The starting design is a nanobody that sits mainly on the loops of its target, a DUF1364 domain-containing protein.

Target: MAVKSNKIKSNKIRNSAKGKDCTLRLIGVCNFDSETTVLAHVGYDGGMATKCGDNMAVFACSDCHTEIDKTGREEYAADKLRAIEETQQDHIDSNLLRFG

Starting nanobody: QLQLVETGGGLVKPGGSLRLSCVVSGFTVYKSALAWVRQAPGKELEWVSSIIPAFGATYYEDSVKGRFTISTDNAKNTLYLQMSSLKPEDTAVYYCARTRGKNPKEIPSAYHWGQGTQVTVSS

Backbone model:
């Protein structure tokens, strides 16, 4: 399913995950290793070779990232929603994301 | 930058109680895995207790189970160890540490450490 939109892209957001606490924190999966954290896209507006907007991303440790890559996009939906909220708040606090 | 600062150590008689505090800055206690680790003079580091606040999970080494309680106050970004029924063998420098890994019962692959607080249990 491809939704045509003007996706948000920011190199600063894409590089924002270094050293950050994982926001997914999937039970039984998260390794709590902030040194492995990457920005992982979890939004639905993407496809096989494309990613959703950078605003629909989370900070994911290596093990959480692997887990969400292995599962369908609907798996862990509640965790992903919470993680998006936390990650966006970090981006707002870091002046990388602004509304209004 | 990142800091963990332990307080609350001291001299106490056997059977007594102490509460250790670890005030954290530079990272969020709620989003982390944390541990208390101790070292008696001339001995190796010994894991005491771990907590994963986001999971509501606590873990204890067998010899302290039932006597020690690990907890956090997320609003104060602080880790605690409530120690009761203290024994001379609990004498050690106690460290709080930020850990990594899925198994909190190992001596942690800690990557941020406090400087320690001395606990001495003696008549």
């Amino acid at each position: 399913m491809a939704v045509k939109s003007n996706k948000i892209k920011s190199n600063k957001i894409r590089n924002s995950a270094k050293g950050k606490d994982c926001t997914l924190r999937l039970i039984g999966v998260c390794n709590f290793d902030s040194e492995t954290t990457v920005l992982a896209h979890v939004g639905y507006d993407g496809g096989m070779a494309t990613k959703c907007g950078d605003n629909m991303a989370v900070f994911a440790c290596s093990d959480c990232h692997t887990e969400i890559d292995k599962t369908g996009r609907e798996e862990y939906a509640a965790d992903k929603l919470r993680a998006i909220e936390e990650t966006q708040q970090d981006h707002i606090d870091s002046n990388l994301l602004r509304f209004g | 930058q990142l800091q963990l600062v332990e307080t609350g150590g001291g001299l106490v008689k056997p059977g007594g109680s102490l509460r250790l505090s670890c005030v954290v800055s530079g990272f969020t206690v709620y989003k982390s895995a944390l541990a208390w680790v101790r070292q008696a003079p001339g001995k190796e580091l010994e894991w005491v207790s771990s907590i994963i606040p986001a999971f509501g999970a606590t873990y204890y080494e067998d010899s302290v189970k039932g006597r020690f309680t690990i907890s956090t106050d997320n609003a104060k970004n602080t880790l605690y160890l409530q120690m009761s029924s203290l024994k001379p063998e609990d004498t050690a420098v106690y460290y709080c540490a930020r850990t990594r890994g899925k198994n909190p019962k190992e001596i942690p692959s800690a990557y941020h450490w406090g400087q320690g607080t001395q606990v001495t249990v003696s008549s």

Numbering runs sequentially along each chain, without an antibody scheme. Binder A33, I52 and F55 gather around target F32, while binder K31, R98, R100 and K102 form salt bridges with acidic target residues. Nothing here is measured in a lab: the structures are predicted, and each effect is judged by computation.

## Round 1

Q: Binder G101 shares a backbone hydrogen bond with target N31, K102 pairs with target D63, and Y111 hydrogen-bonds to target F32 and S34. What does G101→M/K102→N/Y111→T do?

A: It brings a large predicted loss, with no reliable binding pose. Disturbing three CDR3 contacts probably costs too much, though their shares cannot be separated.

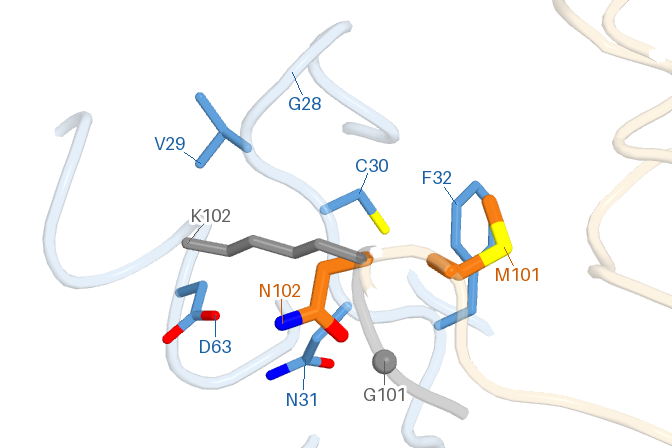
K102→N/G101→M overlaid on the parent's pose near target N31 and D63, with old side chains gray, new ones orange and target residues blue. Only one of the repeated predictions is pictured each time, with dashes for its possible hydrogen bonds; some don't hold up in repeat predictions, and the text doesn't count them.

## Round 2

Q: Binder F27 and T28 graze target D21, and K102 lies against target V29 and D63. How does F27→L/T28→S/K102→R fare?

A: It is predicted to bind far worse, and its placement is uncertain. Arginine keeps the charge, so its shape or the CDR1 substitutions may be responsible.

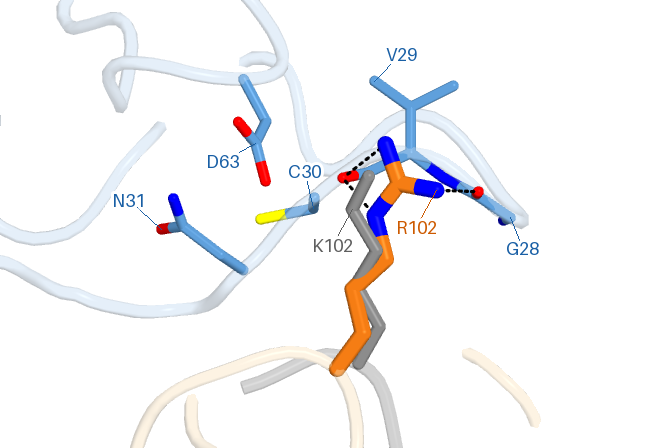
K102→R beside target V29 and D63.

## Round 3

Q: Binder T28 and S32 skim target D21, S32 also skims F32, and G101 bonds to target N31. What follows from T28→L/S32→Y/G101→A?

A: The trio is predicted to destabilize the complex greatly, leaving no dependable pose. All three residues grow, which may crowd the interface or bend the loops.

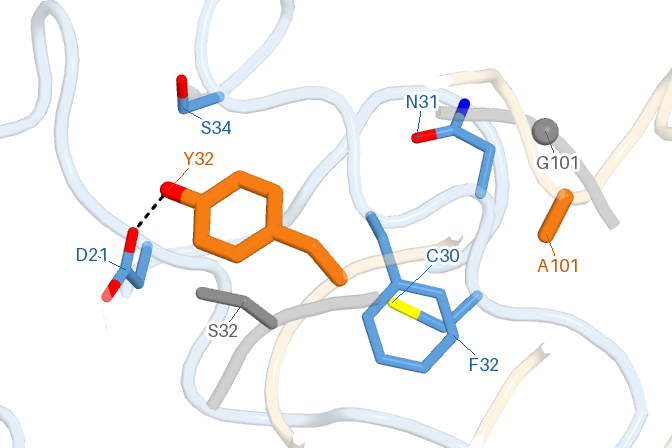
G101→A/S32→Y near target D21, N31 and F32.

## Round 4

Q: Binder A33 and I52 rest on target F32, and R98 pairs with target D21. What about A33→W/I52→D/R98→N?

A: The predicted loss is large, and no clear pose emerges. Bulk and charge beside the target's nonpolar ring could both hurt, as could removing the partner of target D21.

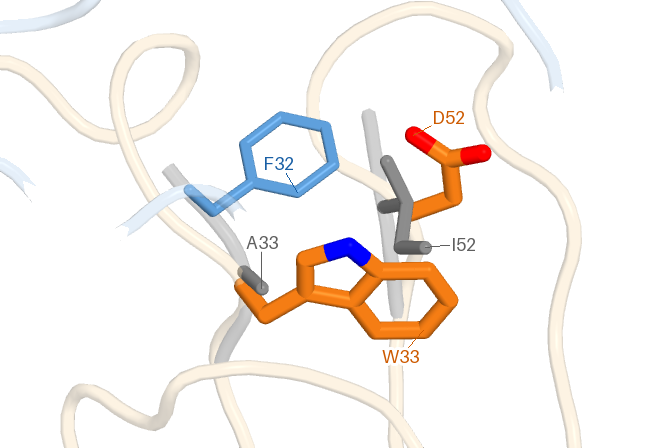
I52→D/A33→W overlaid on the parent's pose around target F32.

## Round 5

Q: Binder R100, in CDR3, forms salt bridges with target D33 and E35. What does R100→S do?

A: This substitution alone gives a large predicted loss, with no trustworthy pose. Short, neutral serine presumably cannot replace a long cation serving two carboxylates.

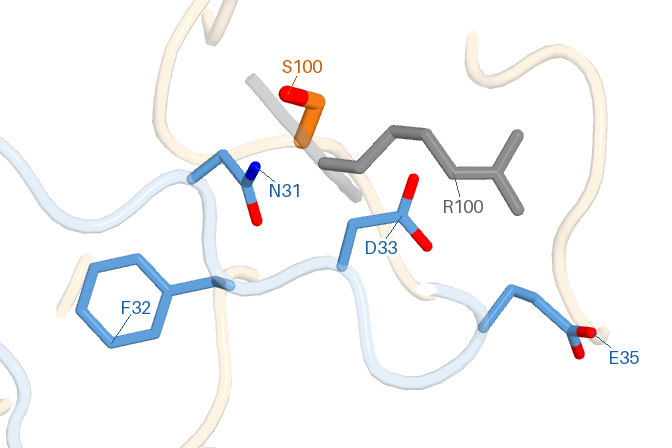
R100→S beside target D33 and E35.

## Round 6

Q: Binder R100, G101 and K102 together engage target N31, D33, E35 and D63. How does R100→N/G101→H/K102→Q fare?

A: The variant is predicted to bind much worse and cannot be placed reliably. Losing two positive charges opposite acidic residues is a likely cause, and replacing glycine may contribute.

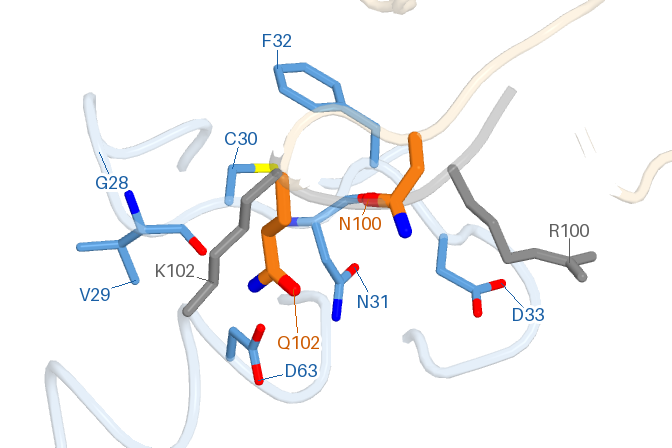
K102→Q/R100→N overlaid on the parent's pose near target D33 and D63.

## Round 7

Q: Binder K102 leans on target V29 and pairs with D63. What happens with K102→T?

A: It is predicted to bind worse. Threonine keeps no consistent target contact, probably because it lacks lysine's reach and charge.

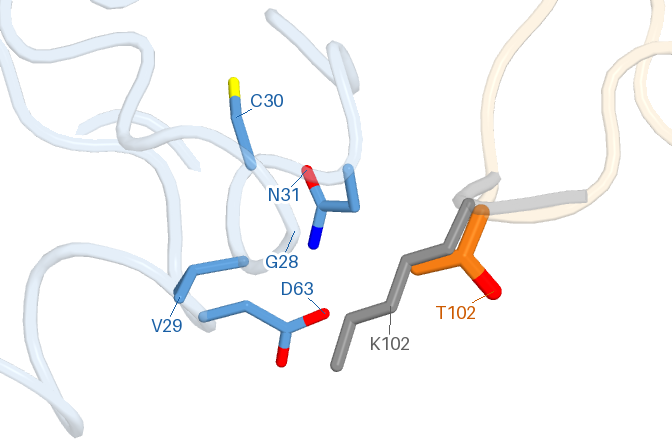
K102→T near target V29 and D63.

## Round 8

Q: Binder K31 pairs with target E86, F55 covers target R25, L26, I27 and F32, and R100 bridges target D33 and E35. What does K31→R/F55→H/R100→N do?

A: The result is a predicted loss. Binder R31 keeps its salt bridge but nears the like-charged target R25, whose backbone bonds to H55. Binder N100 only brushes target N31, and Y111 loses two hydrogen bonds. The weakened CDR3 network probably matters, though the loss is smaller than with R100→S.

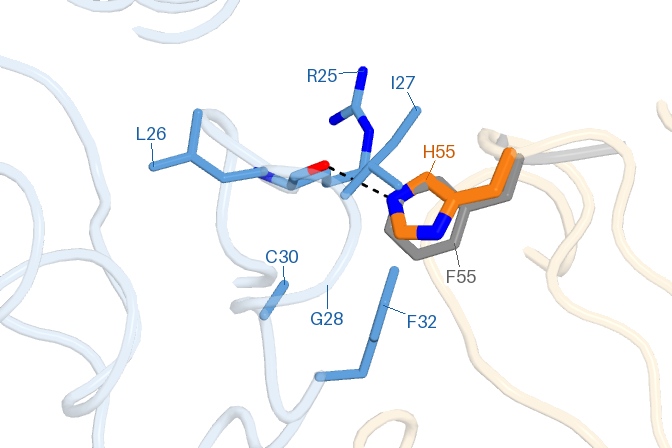
F55→H among target R25, I27 and F32.

## Round 9

Q: Binder T28, in CDR1, only just reaches target D21. What comes of T28→R?

A: It yields a predicted gain and becomes the parent. R28 has no lasting target contact, but binder A54 now meets target R25, and F55 trades target R25 and L26 for G28 and C30. The benefit may be indirect, since R28's own contacts do not explain it.

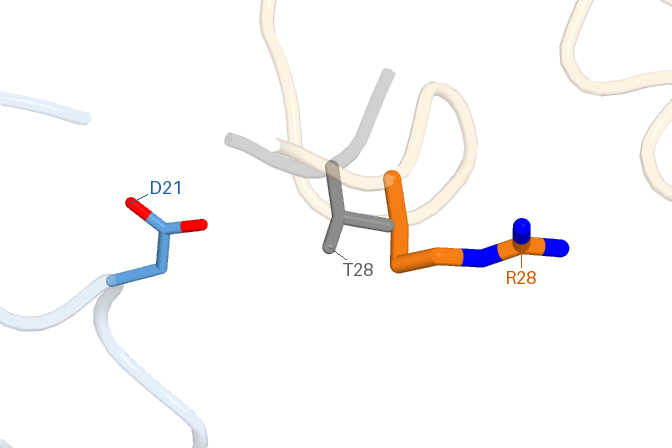
T28→R near target D21.

## Round 10

Q: Binder S32 lightly contacts target F32. What does S32→A do?

A: Predicted binding is essentially unchanged, and the parent stays. Alanine makes the same faint contact, suggesting that the hydroxyl adds little.

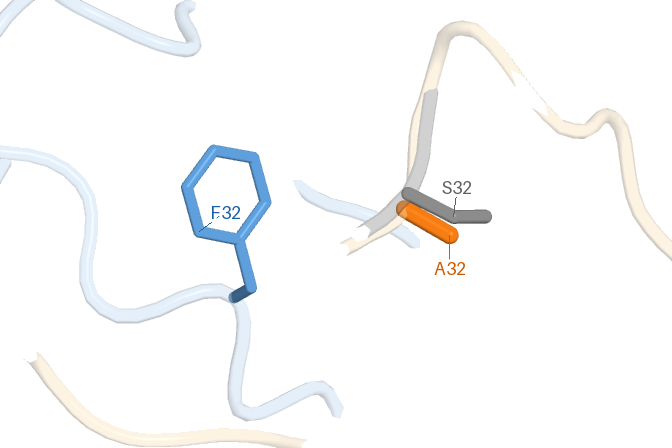
S32→A beside target F32.

## Round 11

Q: Binder S32 and T99 graze target F32, while F55, in CDR2, lies across target I27, G28, C30 and F32. How does S32→A/F55→W/T99→V fare?

A: The set is predicted to stabilize the complex, and all three substitutions carry forward. W55 keeps those contacts, adds target L26 and hydrogen-bonds to the backbone of target R25. Binder A32 and V99 remain marginal, and K31 loses its salt bridge to target E86. Tryptophan's broader ring and NH donor plausibly explain the gain, although its effect is not isolated.

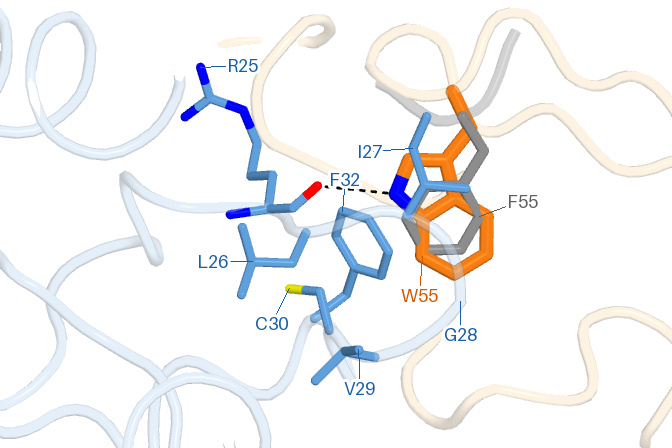
F55→W against target R25, L26, I27 and F32.

## Round 12

Q: Binder I52 touches target F32, R100 pairs with target D33 and E35, and G101 bonds to target N31. What follows from I52→A/R100→Y/G101→Q?

A: A large predicted loss follows, with no credible pose. Removing R100 may suffice, as in round 5, but the other substitutions could add to it.

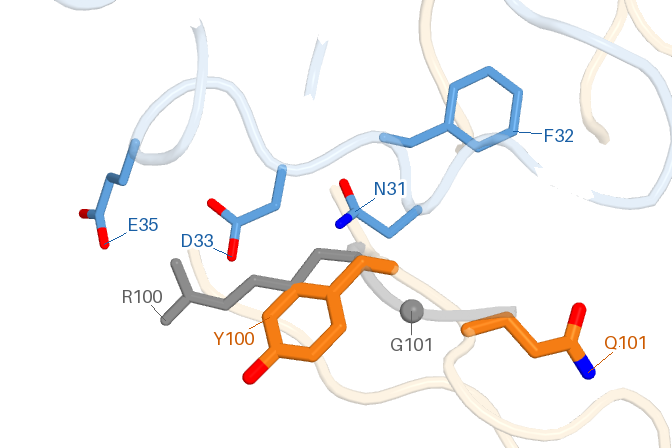
R100→Y/G101→Q overlaid on the parent's pose near target N31, D33 and E35.

## Round 13

Q: Binder R28 now brushes target D21, W55 spreads over the loop around target I27, and K105 has no regular partner. What does R28→S/W55→Y/K105→Y do?

A: It is predicted to bind about equally well, so the parent stays. Y55 hydrogen-bonds to the backbone of target R25 and L26 but gives up G28 and C30. Binder R98 gains a bond to target S34, and Y111 meets target E35. These changes may offset one another.

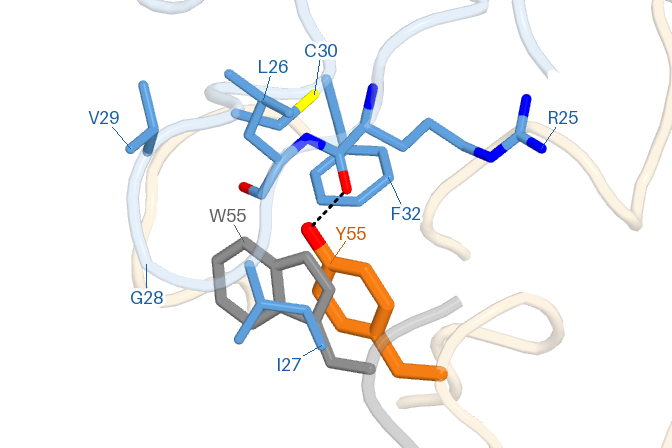
W55→Y beside target R25, L26, I27 and F32.

## Round 14

Q: Binder K102 still contacts target V29 and D63. What happens with K102→D?

A: The charge reversal is predicted to destabilize the complex severely. Aspartate sits near target D63, while binder R100 loses its bridge to target E35 and Y111 a bond to target S34. Repulsion likely explains why this costs more than neutral threonine.

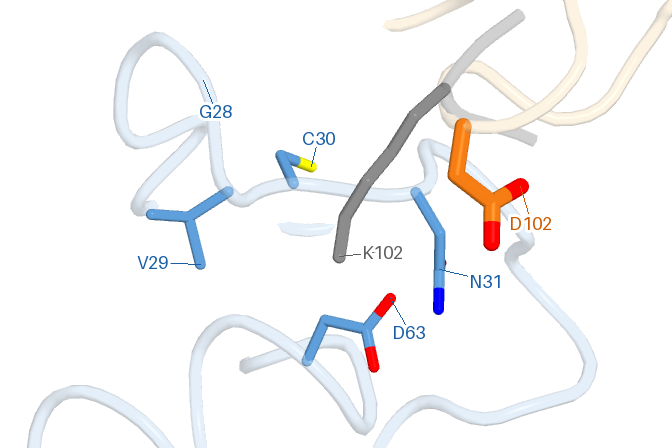
K102→D near target V29 and D63.

## Round 15

Q: Binder K31 rests against target D21 and R25, A54 touches target R25, and N103 has no persistent contact. How does K31→A/A54→S/N103→Q fare?

A: It is predicted to bind better and becomes the parent. A31 keeps both contacts, S54 skims target R25 and F32, and Q103 stays unengaged. Binder K102 loses its packing against target D63 but keeps the salt bridge. Removing a positive charge near target R25 may help, though no substitution is tested alone.

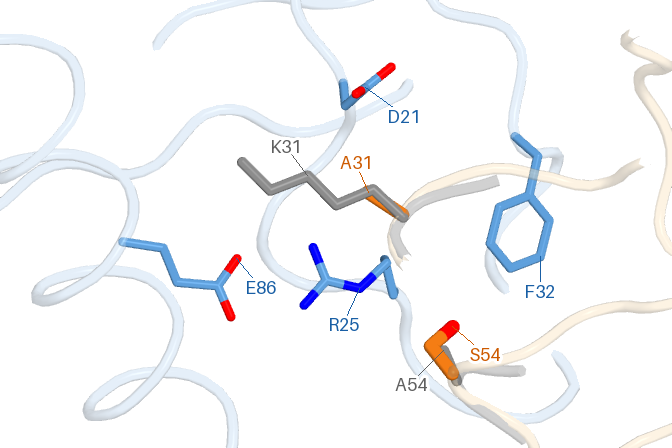
K31→A/A54→S near target D21, R25, F32 and E86.

## Round 16

Q: Binder A31 contacts target D21 and R25, S54 grazes target R25 and F32, and W55 covers the loop between those two. What does A31→K/S54→A/W55→Y do?

A: It produces a predicted loss, and the parent stays. K31 regains the bridge to target E86, while Y55 bonds to the backbone of target L26 instead of R25 and leaves G28 and C30. Since tyrosine is tolerated in round 13, the returning lysine or the combination may be responsible.

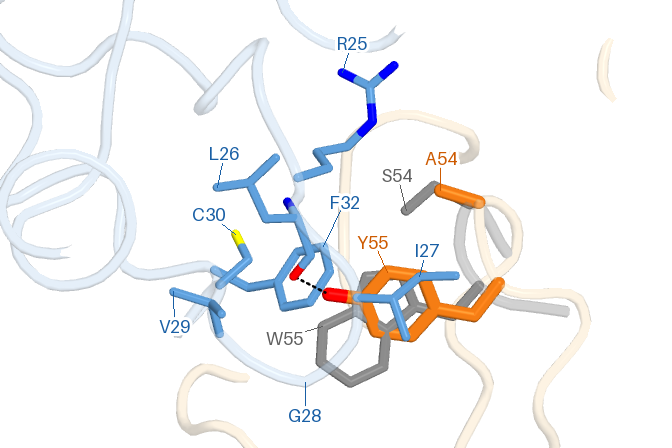
W55→Y/S54→A beside target R25, L26, I27 and F32.

## What the target favors

The best design comes from round 15. It carries T28→R/K31→A/S32→A/A54→S/F55→W/T99→V/N103→Q and is predicted to bind far better than the start.

Final nanobody: QLQLVETGGGLVKPGGSLRLSCVVSGFRVYAAALAWVRQAPGKELEWVSSIIPSWGATYYEDSVKGRFTISTDNAKNTLYLQMSSLKPEDTAVYYCARVRGKQPKEIPSAYHWGQGTQVTVSS

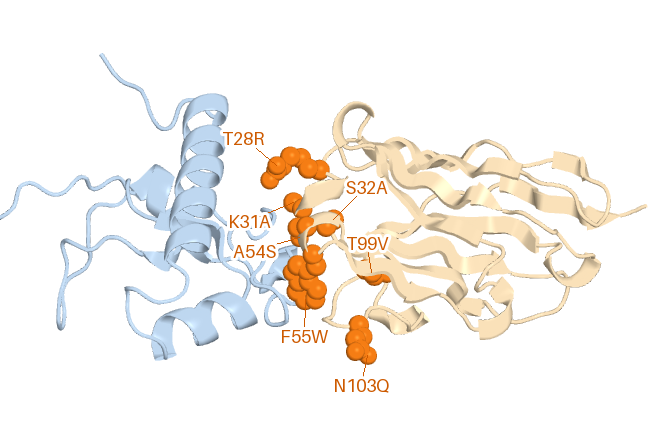
The final complex, with the target pale blue, the binder pale orange and side chains that differ from the start as orange spheres.

The predictions favor a positively charged CDR3, with R100 facing target D33 and E35 and K102 facing target D63. Single substitutions support both. Binder R98, G101 and Y111 supply a further salt bridge and hydrogen bonds and seem worth keeping, though they are changed only in groups.

Around target F32, the favored binder has a small A33, a nonpolar I52 and an aromatic residue at 55 that can hydrogen-bond to the target backbone: tryptophan, or tyrosine in some settings. Alanine serves at binder position 31, where the salt bridge to target E86 appears dispensable.

The predictions argue against neutralizing binder position 100 or 102, strongly against an acid at 102, and more tentatively against enlarging G101 or crowding target F32 with bulk or charge at binder positions 32, 33 and 52.